A tyrosine set in a helix, offering both an aromatic face and a hydroxyl, stands out in the binding site of this target, a transthyretin-like family protein from Rhabditida.

Target: MQLIGLVLLALLACTTAMRQQSIAVKGKLMCGLKPANNVRIKLWEEDTGPDPDDLLDSGYTDANGEFLLKGDTRELTNIDPFFKAYHDCDDGIKPGKRKIKFGIPYSYVTAGKDPKKVFDIGIMNLETVFKKEERELIVSKKRRSAHKPHYHHHDQELFEEIEDMLLD

Starting minibinder: GVEYSRGPNELVIFAAKKVSQKKIMELYDLLDDIDPFINPINIGGRTGIMIFSTKEITDEDVKKVVDKLNQ

All structures and binding effects here are computed, and none has been tested experimentally. Residues numbered 100 or higher belong to the target, and lower numbers to the binder.

Initially, binder E10 hydrogen-bonds to that tyrosine, Y108. F37 and F52 rest against target F102, while D29 and D35 pair with K131 and K132. Each step is compared with the parent, the best design so far.

Step 1. What does Y28W+I41L+K63Q do?

Prediction: Modelled affinity increases, making this the parent. In helix 1, tyrosine reaches only K131, whereas the larger tryptophan also covers F130, plausibly burying more nonpolar surface. Nearby M25 gains V129 and F130. L41 in strand 3 grazes I123, and position 63 in helix 2 stays off the interface.

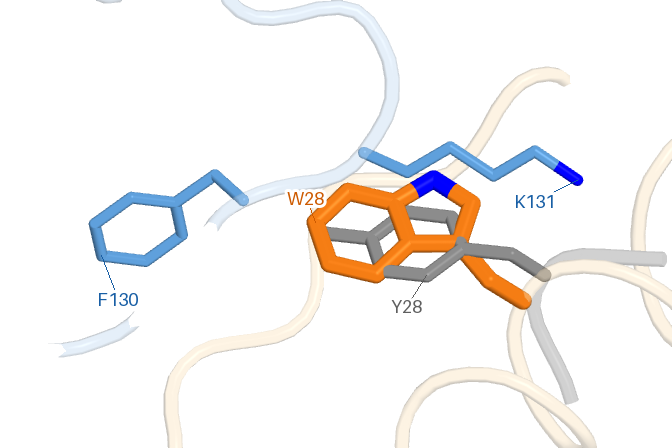
Y28W beside F130 and K131, with old side chains gray, new ones orange and target residues blue. Only one of the repeated predictions is pictured each time, with dashes for its possible hydrogen bonds; some don't hold up in repeat predictions, and the text doesn't count them.

Step 2. How does D29A+F37Q+P40G fare?

Prediction: It underperforms badly in silico, with no reliable binding arrangement. The replacements remove helix 1's salt bridge to K131 and two strand 3 supports: the ring against F102, M124 and F130, and the proline against T128. Any could be responsible.

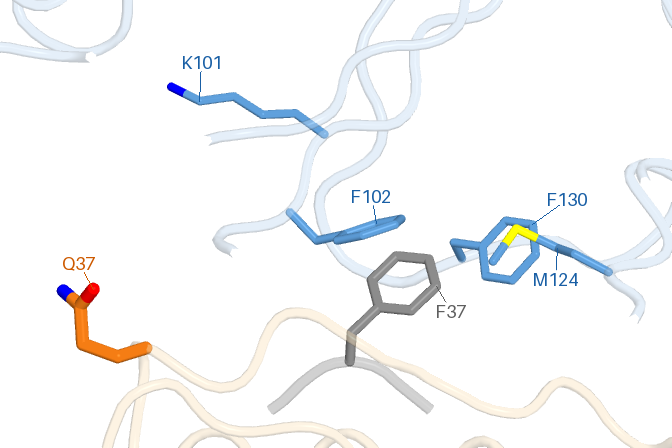
F37Q overlaid on the parent's pose, near F102, M124 and F130.

Step 3. What about E10V+D29N+F37Q?

Prediction: Computed affinity decreases sharply, and the binder's placement is uncertain. Valine cannot make loop residue E10's hydrogen bond to Y108, and asparagine lacks the charge for K131. Polar glutamine again replaces F37, probably a poor match for its oily surroundings.

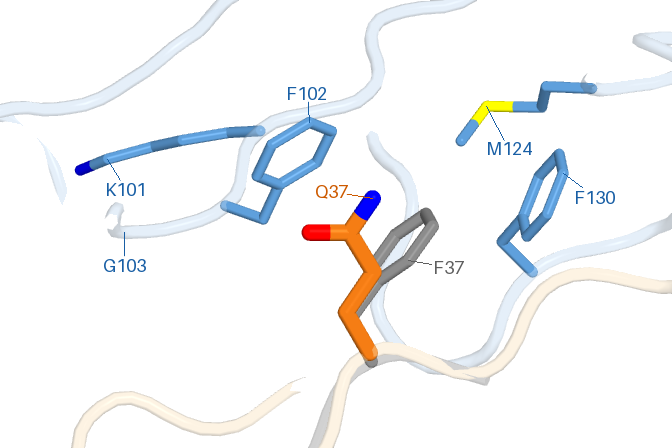
F37Q superimposed on the parent's pose, beside F102, M124 and F130.

Step 4. What follows from W28Y+D35E?

Prediction: The variant underperforms in silico. Tyrosine keeps K131 but gives up F130, while either acid at loop position 35 only brushes K132. The smaller ring is the likelier cause.

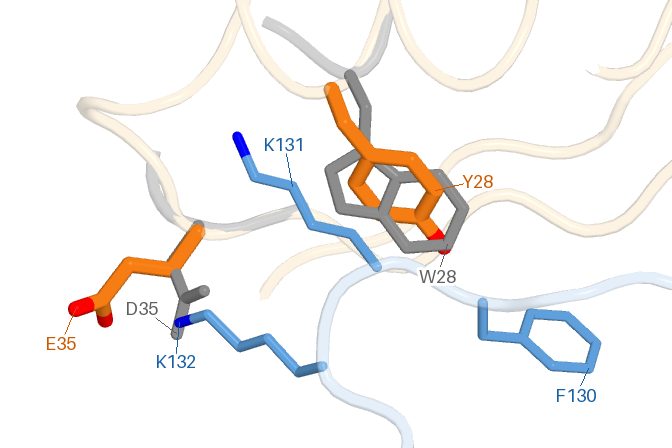
W28Y+D35E with F130, K131 and K132.

Step 5. How does P8D+N9P+G45D compare?

Prediction: It outperforms the parent in silico and replaces it. Unlike proline, D8 in strand 1 engages the target, lying against Y108, hydrogen-bonding to it and forming a salt bridge with K117. These polar links may explain the gain. P9 loses asparagine's contact with P105, E10 moves from Y108 to P105 and S107, and F37 adds I100. Loop position 45 makes no lasting contact.

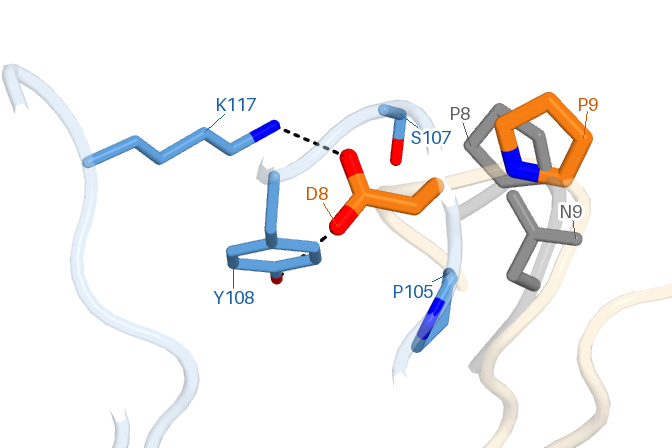
P8D+N9P near P105, Y108 and K117.

Step 6. What happens with D8S+N39Q?

Prediction: Expected affinity decreases greatly. The binder shifts, and short, neutral serine merely skims S107, abandoning Y108 and K117. In strand 3, the longer Q39 retains M124 but moves its hydrogen bond from the backbone of I123 to that of I121.

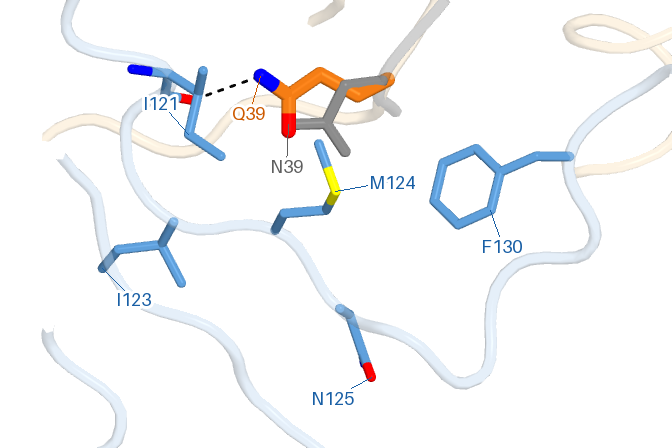
N39Q among I121, I123 and M124.

Step 7. Where does K18R+W28Y+M50T lead?

Prediction: Modelled affinity decreases. Position 28 again loses F130, and threonine in strand 4 is apparently too short to reach I121 as methionine does. Unedited D8 also loses its partners. Loop position 18 stays clear of the target.

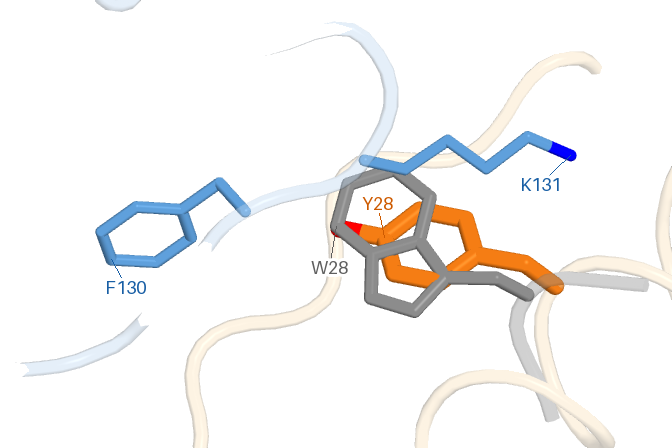
W28Y next to F130 and K131.

Step 8. What is the effect of D8Q+D35L?

Prediction: This pair underperforms heavily in silico and yields no trustworthy complex. Both replacements remove an acid that pairs with a lysine in the parent, K117 and K132 respectively, so poorer charge matching is a reasonable explanation.

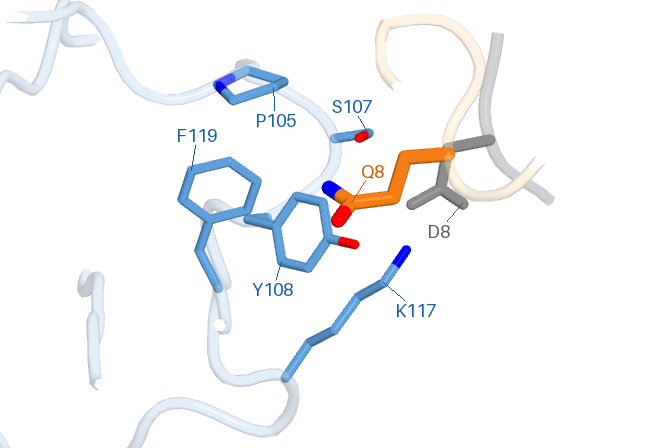
D8Q placed on the parent's pose, near Y108 and K117.

Step 9. How about L11F+F52K+T54A?

Prediction: Computed affinity decreases steeply, with no dependable pose. Lysine brings a probably unwelcome charge to where F52 in strand 4 meets F102 and F119. Alanine trims the loop residue touching G103, and phenylalanine enlarges a strand 2 residue that only grazes Y108.

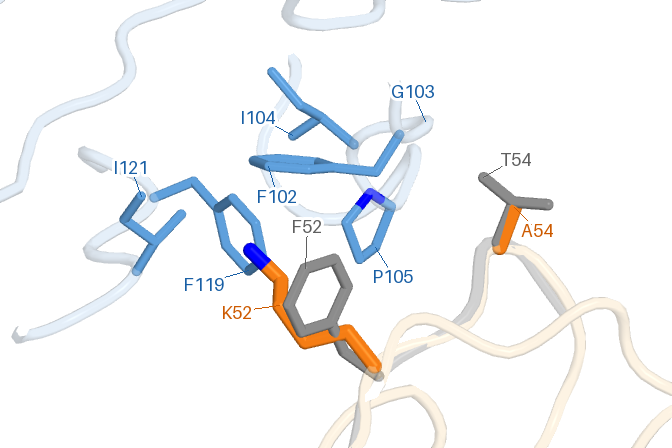
F52K+T54A overlaid on the parent's pose, with F102, G103 and F119.

Step 10. What does D8P+W28Y+L41I bring?

Prediction: It falls far below the parent in silico. Proline touches S107 and Y108 but can form neither of aspartate's polar links. Tyrosine loses F130, and isoleucine, branched nearer the backbone, makes lighter contact with I123 than leucine.

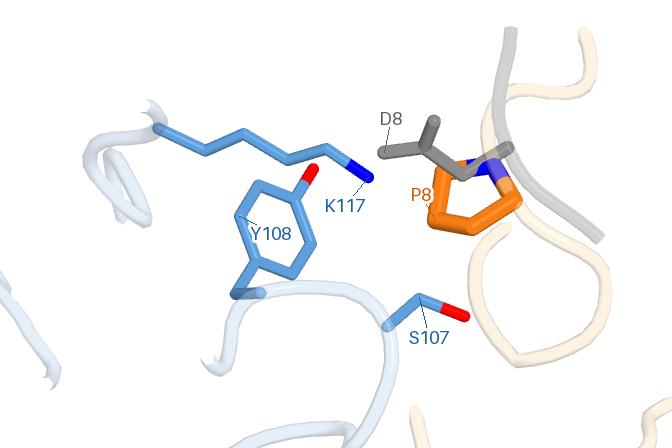
D8P beside S107, Y108 and K117.

Step 11. How does M25Q+L41V perform?

Prediction: Expected affinity decreases by a wide margin. Methionine in helix 1 lies against V129 and K131, whereas polar glutamine holds neither, and the shorter V41 scarcely reaches I123. Q21 also loses its hydrogen bond to the V129 backbone and P40 leaves T128, suggesting that this whole edge loosens.

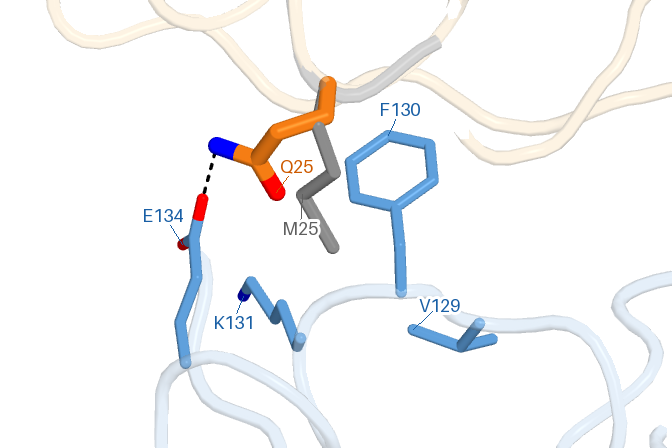
M25Q near V129, F130 and K131.

Step 12. What comes of D32Q+D35N?

Prediction: The design underperforms markedly in silico. Position 32 in helix 1 loses its faint contact with K132, and N35 offers that lysine a hydrogen bond in place of a salt bridge. Removing both negative charges may weaken attraction to this basic stretch.

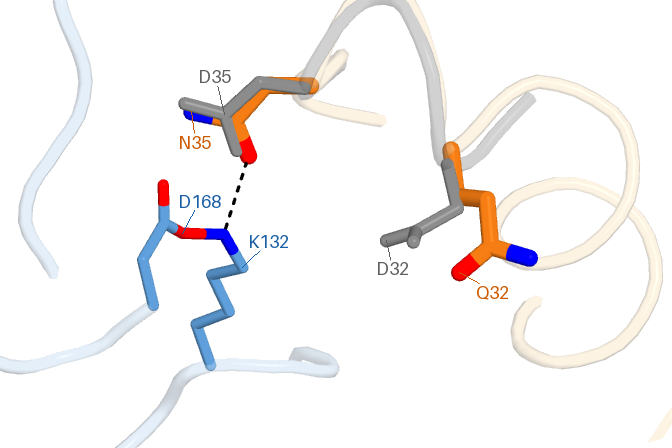
D32Q+D35N with K132 and D168.

Step 13. What does E10K+P40V+F52S produce?

Prediction: Modelled affinity decreases drastically, and no convincing pose emerges. The replacements reverse the charge beside P105 and S107, remove the proline against T128, and leave a small polar serine to cover F102 and F119. Their effects cannot be separated.

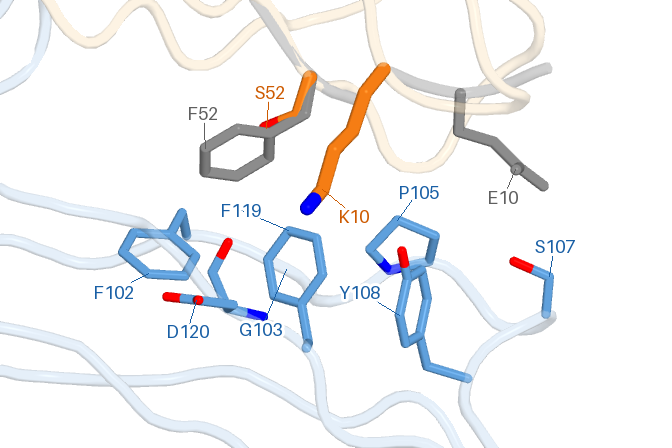
E10K+F52S superimposed on the parent's pose, near F102, P105, S107 and F119.

Step 14. How does F52L+S53K turn out?

Prediction: It underperforms severely in silico. Leucine keeps F119 but loses F102, while loop position 53 brushes P105 as either serine or lysine. Being hydrophobic seems insufficient at 52, though the added charge could also contribute.

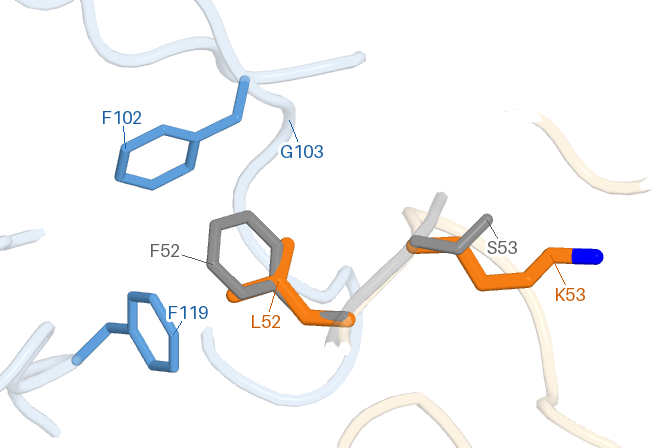
F52L+S53K with F102, G103 and F119, the old binder overlaid on the new pose.

Step 15. And F37L+I38T?

Prediction: A large decrease in affinity is computed, with the pose unresolved. F37 spans I100, F102, M124 and F130, a patch that leucine may be too small to fill. Threonine also adds polarity to strand 3 where I38 skims F130.

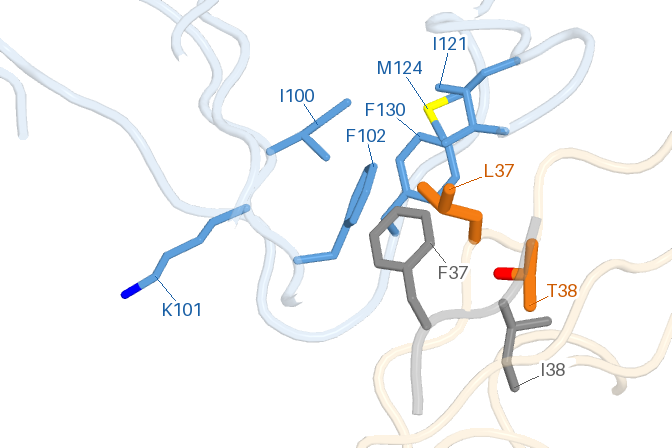
F37L+I38T placed on the parent's pose, among I100, F102, M124 and F130.

Step 16. What results from G7I+D35E?

Prediction: Computed affinity increases, and the variant becomes the parent. The contacts do not explain why: I7 only grazes E161, and E35 stays acidic but loses the K132 salt bridge. Isoleucine might stabilize strand 1, since it favors strands more than glycine does.

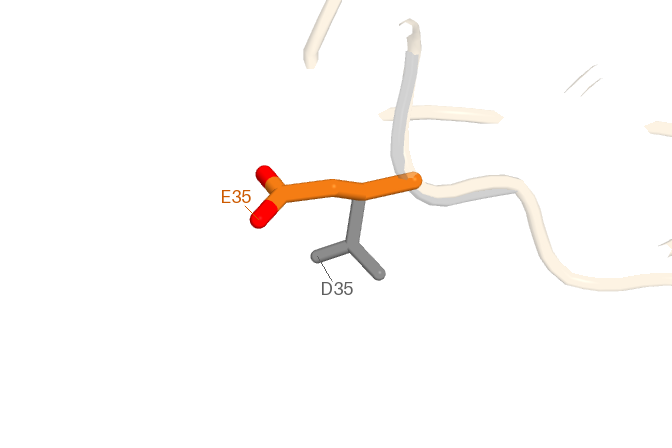
D35E with the old binder overlaid on the new pose and no target residue close enough to draw.

Step 17. What does E10D+D32E change?

Prediction: Expected affinity decreases. D10 still touches P105 but loses the hydrogen bond to S107, perhaps because it is shorter. Neither acid at 32 holds the target. New contacts elsewhere, including S5 with E161, evidently do not compensate.

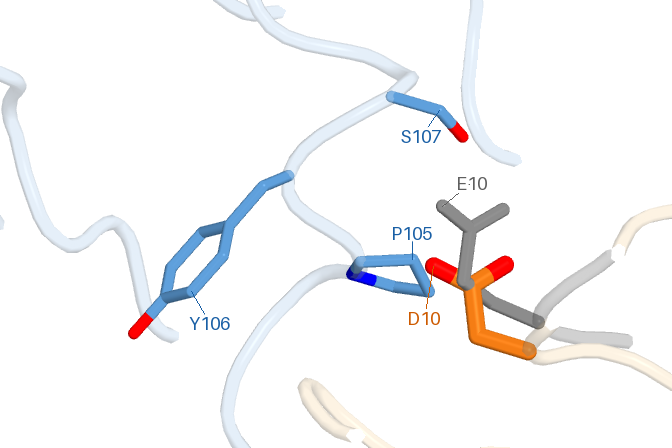
E10D beside P105 and S107.

Step 18. How does I7G+D8P do?

Prediction: It underperforms the parent in silico. The pose shifts, glycine loses the light touch on E161, and proline rests against S107 and Y108 without a hydrogen bond or salt bridge. This again suggests that a nonpolar contact cannot substitute for the acid.

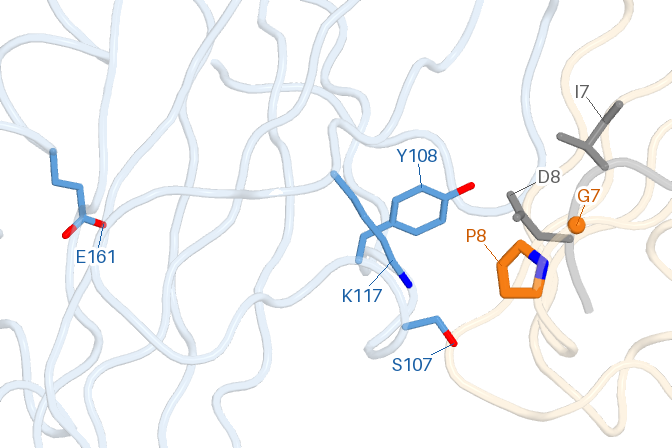
I7G+D8P with S107, Y108, K117 and E161.

Step 19. What happens with E3N+I13L+D32Y?

Prediction: Modelled affinity is essentially unchanged, so the parent stays. In strand 2, L13 keeps I162 and trades M165 for L158 and E161, apparently an even exchange along the target's helix. N3 in strand 1 brushes D168 as well as M165, and Y32 finds no steady partner.

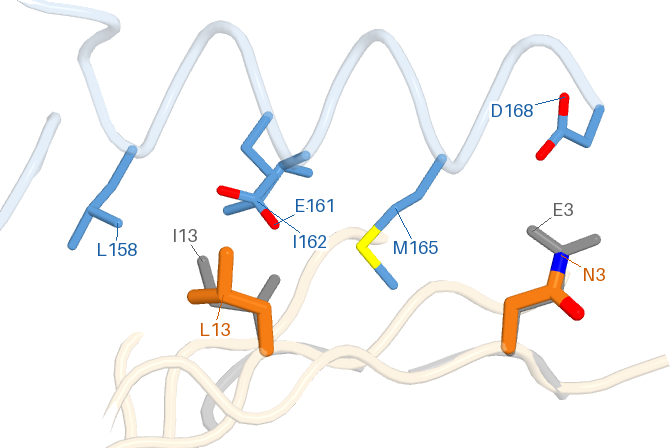
E3N+I13L along L158, E161, I162, M165 and D168.

The best design comes from step 16 and carries Y28W+I41L+K63Q, P8D+N9P+G45D and G7I+D35E. It far outperforms the start in silico, with a confidently modelled interface.

Final minibinder: GVEYSRIDPELVIFAAKKVSQKKIMELWDLLDDIEPFINPLNIGDRTGIMIFSTKEITDEDVQKVVDKLNQ

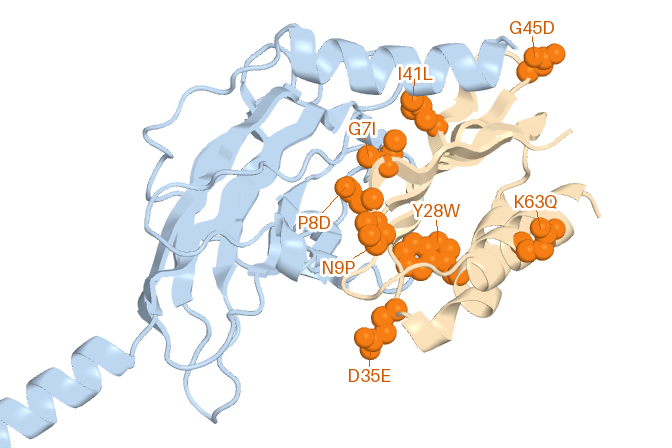
The final complex, with the target pale blue, the binder pale orange and side chains that differ from the start as orange spheres.

The predictions favor a hydrophobic center: phenylalanine at binder positions 37 and 52 against target F102 and its neighbors, tryptophan at 28 over F130 and K131, and M25, L41 and M50 against V129, I123 and I121. Aliphatic I13, A15 and I43 cover the helix bearing I162, M165 and L166.

Around this center, they favor well-placed polar groups: aspartate at 8 for Y108 and K117, glutamate at 10 for S107, D29 for K131, and Q21 and N39 for the target's backbone. An acid at 35 also appears preferable, even without a steady salt bridge.

Because replacements always come in groups, these preferences are inferences. The models argue against shrinking the aromatic side chains, putting polar or charged groups on the hydrophobic patch, and neutralizing the acids that face the target's lysines.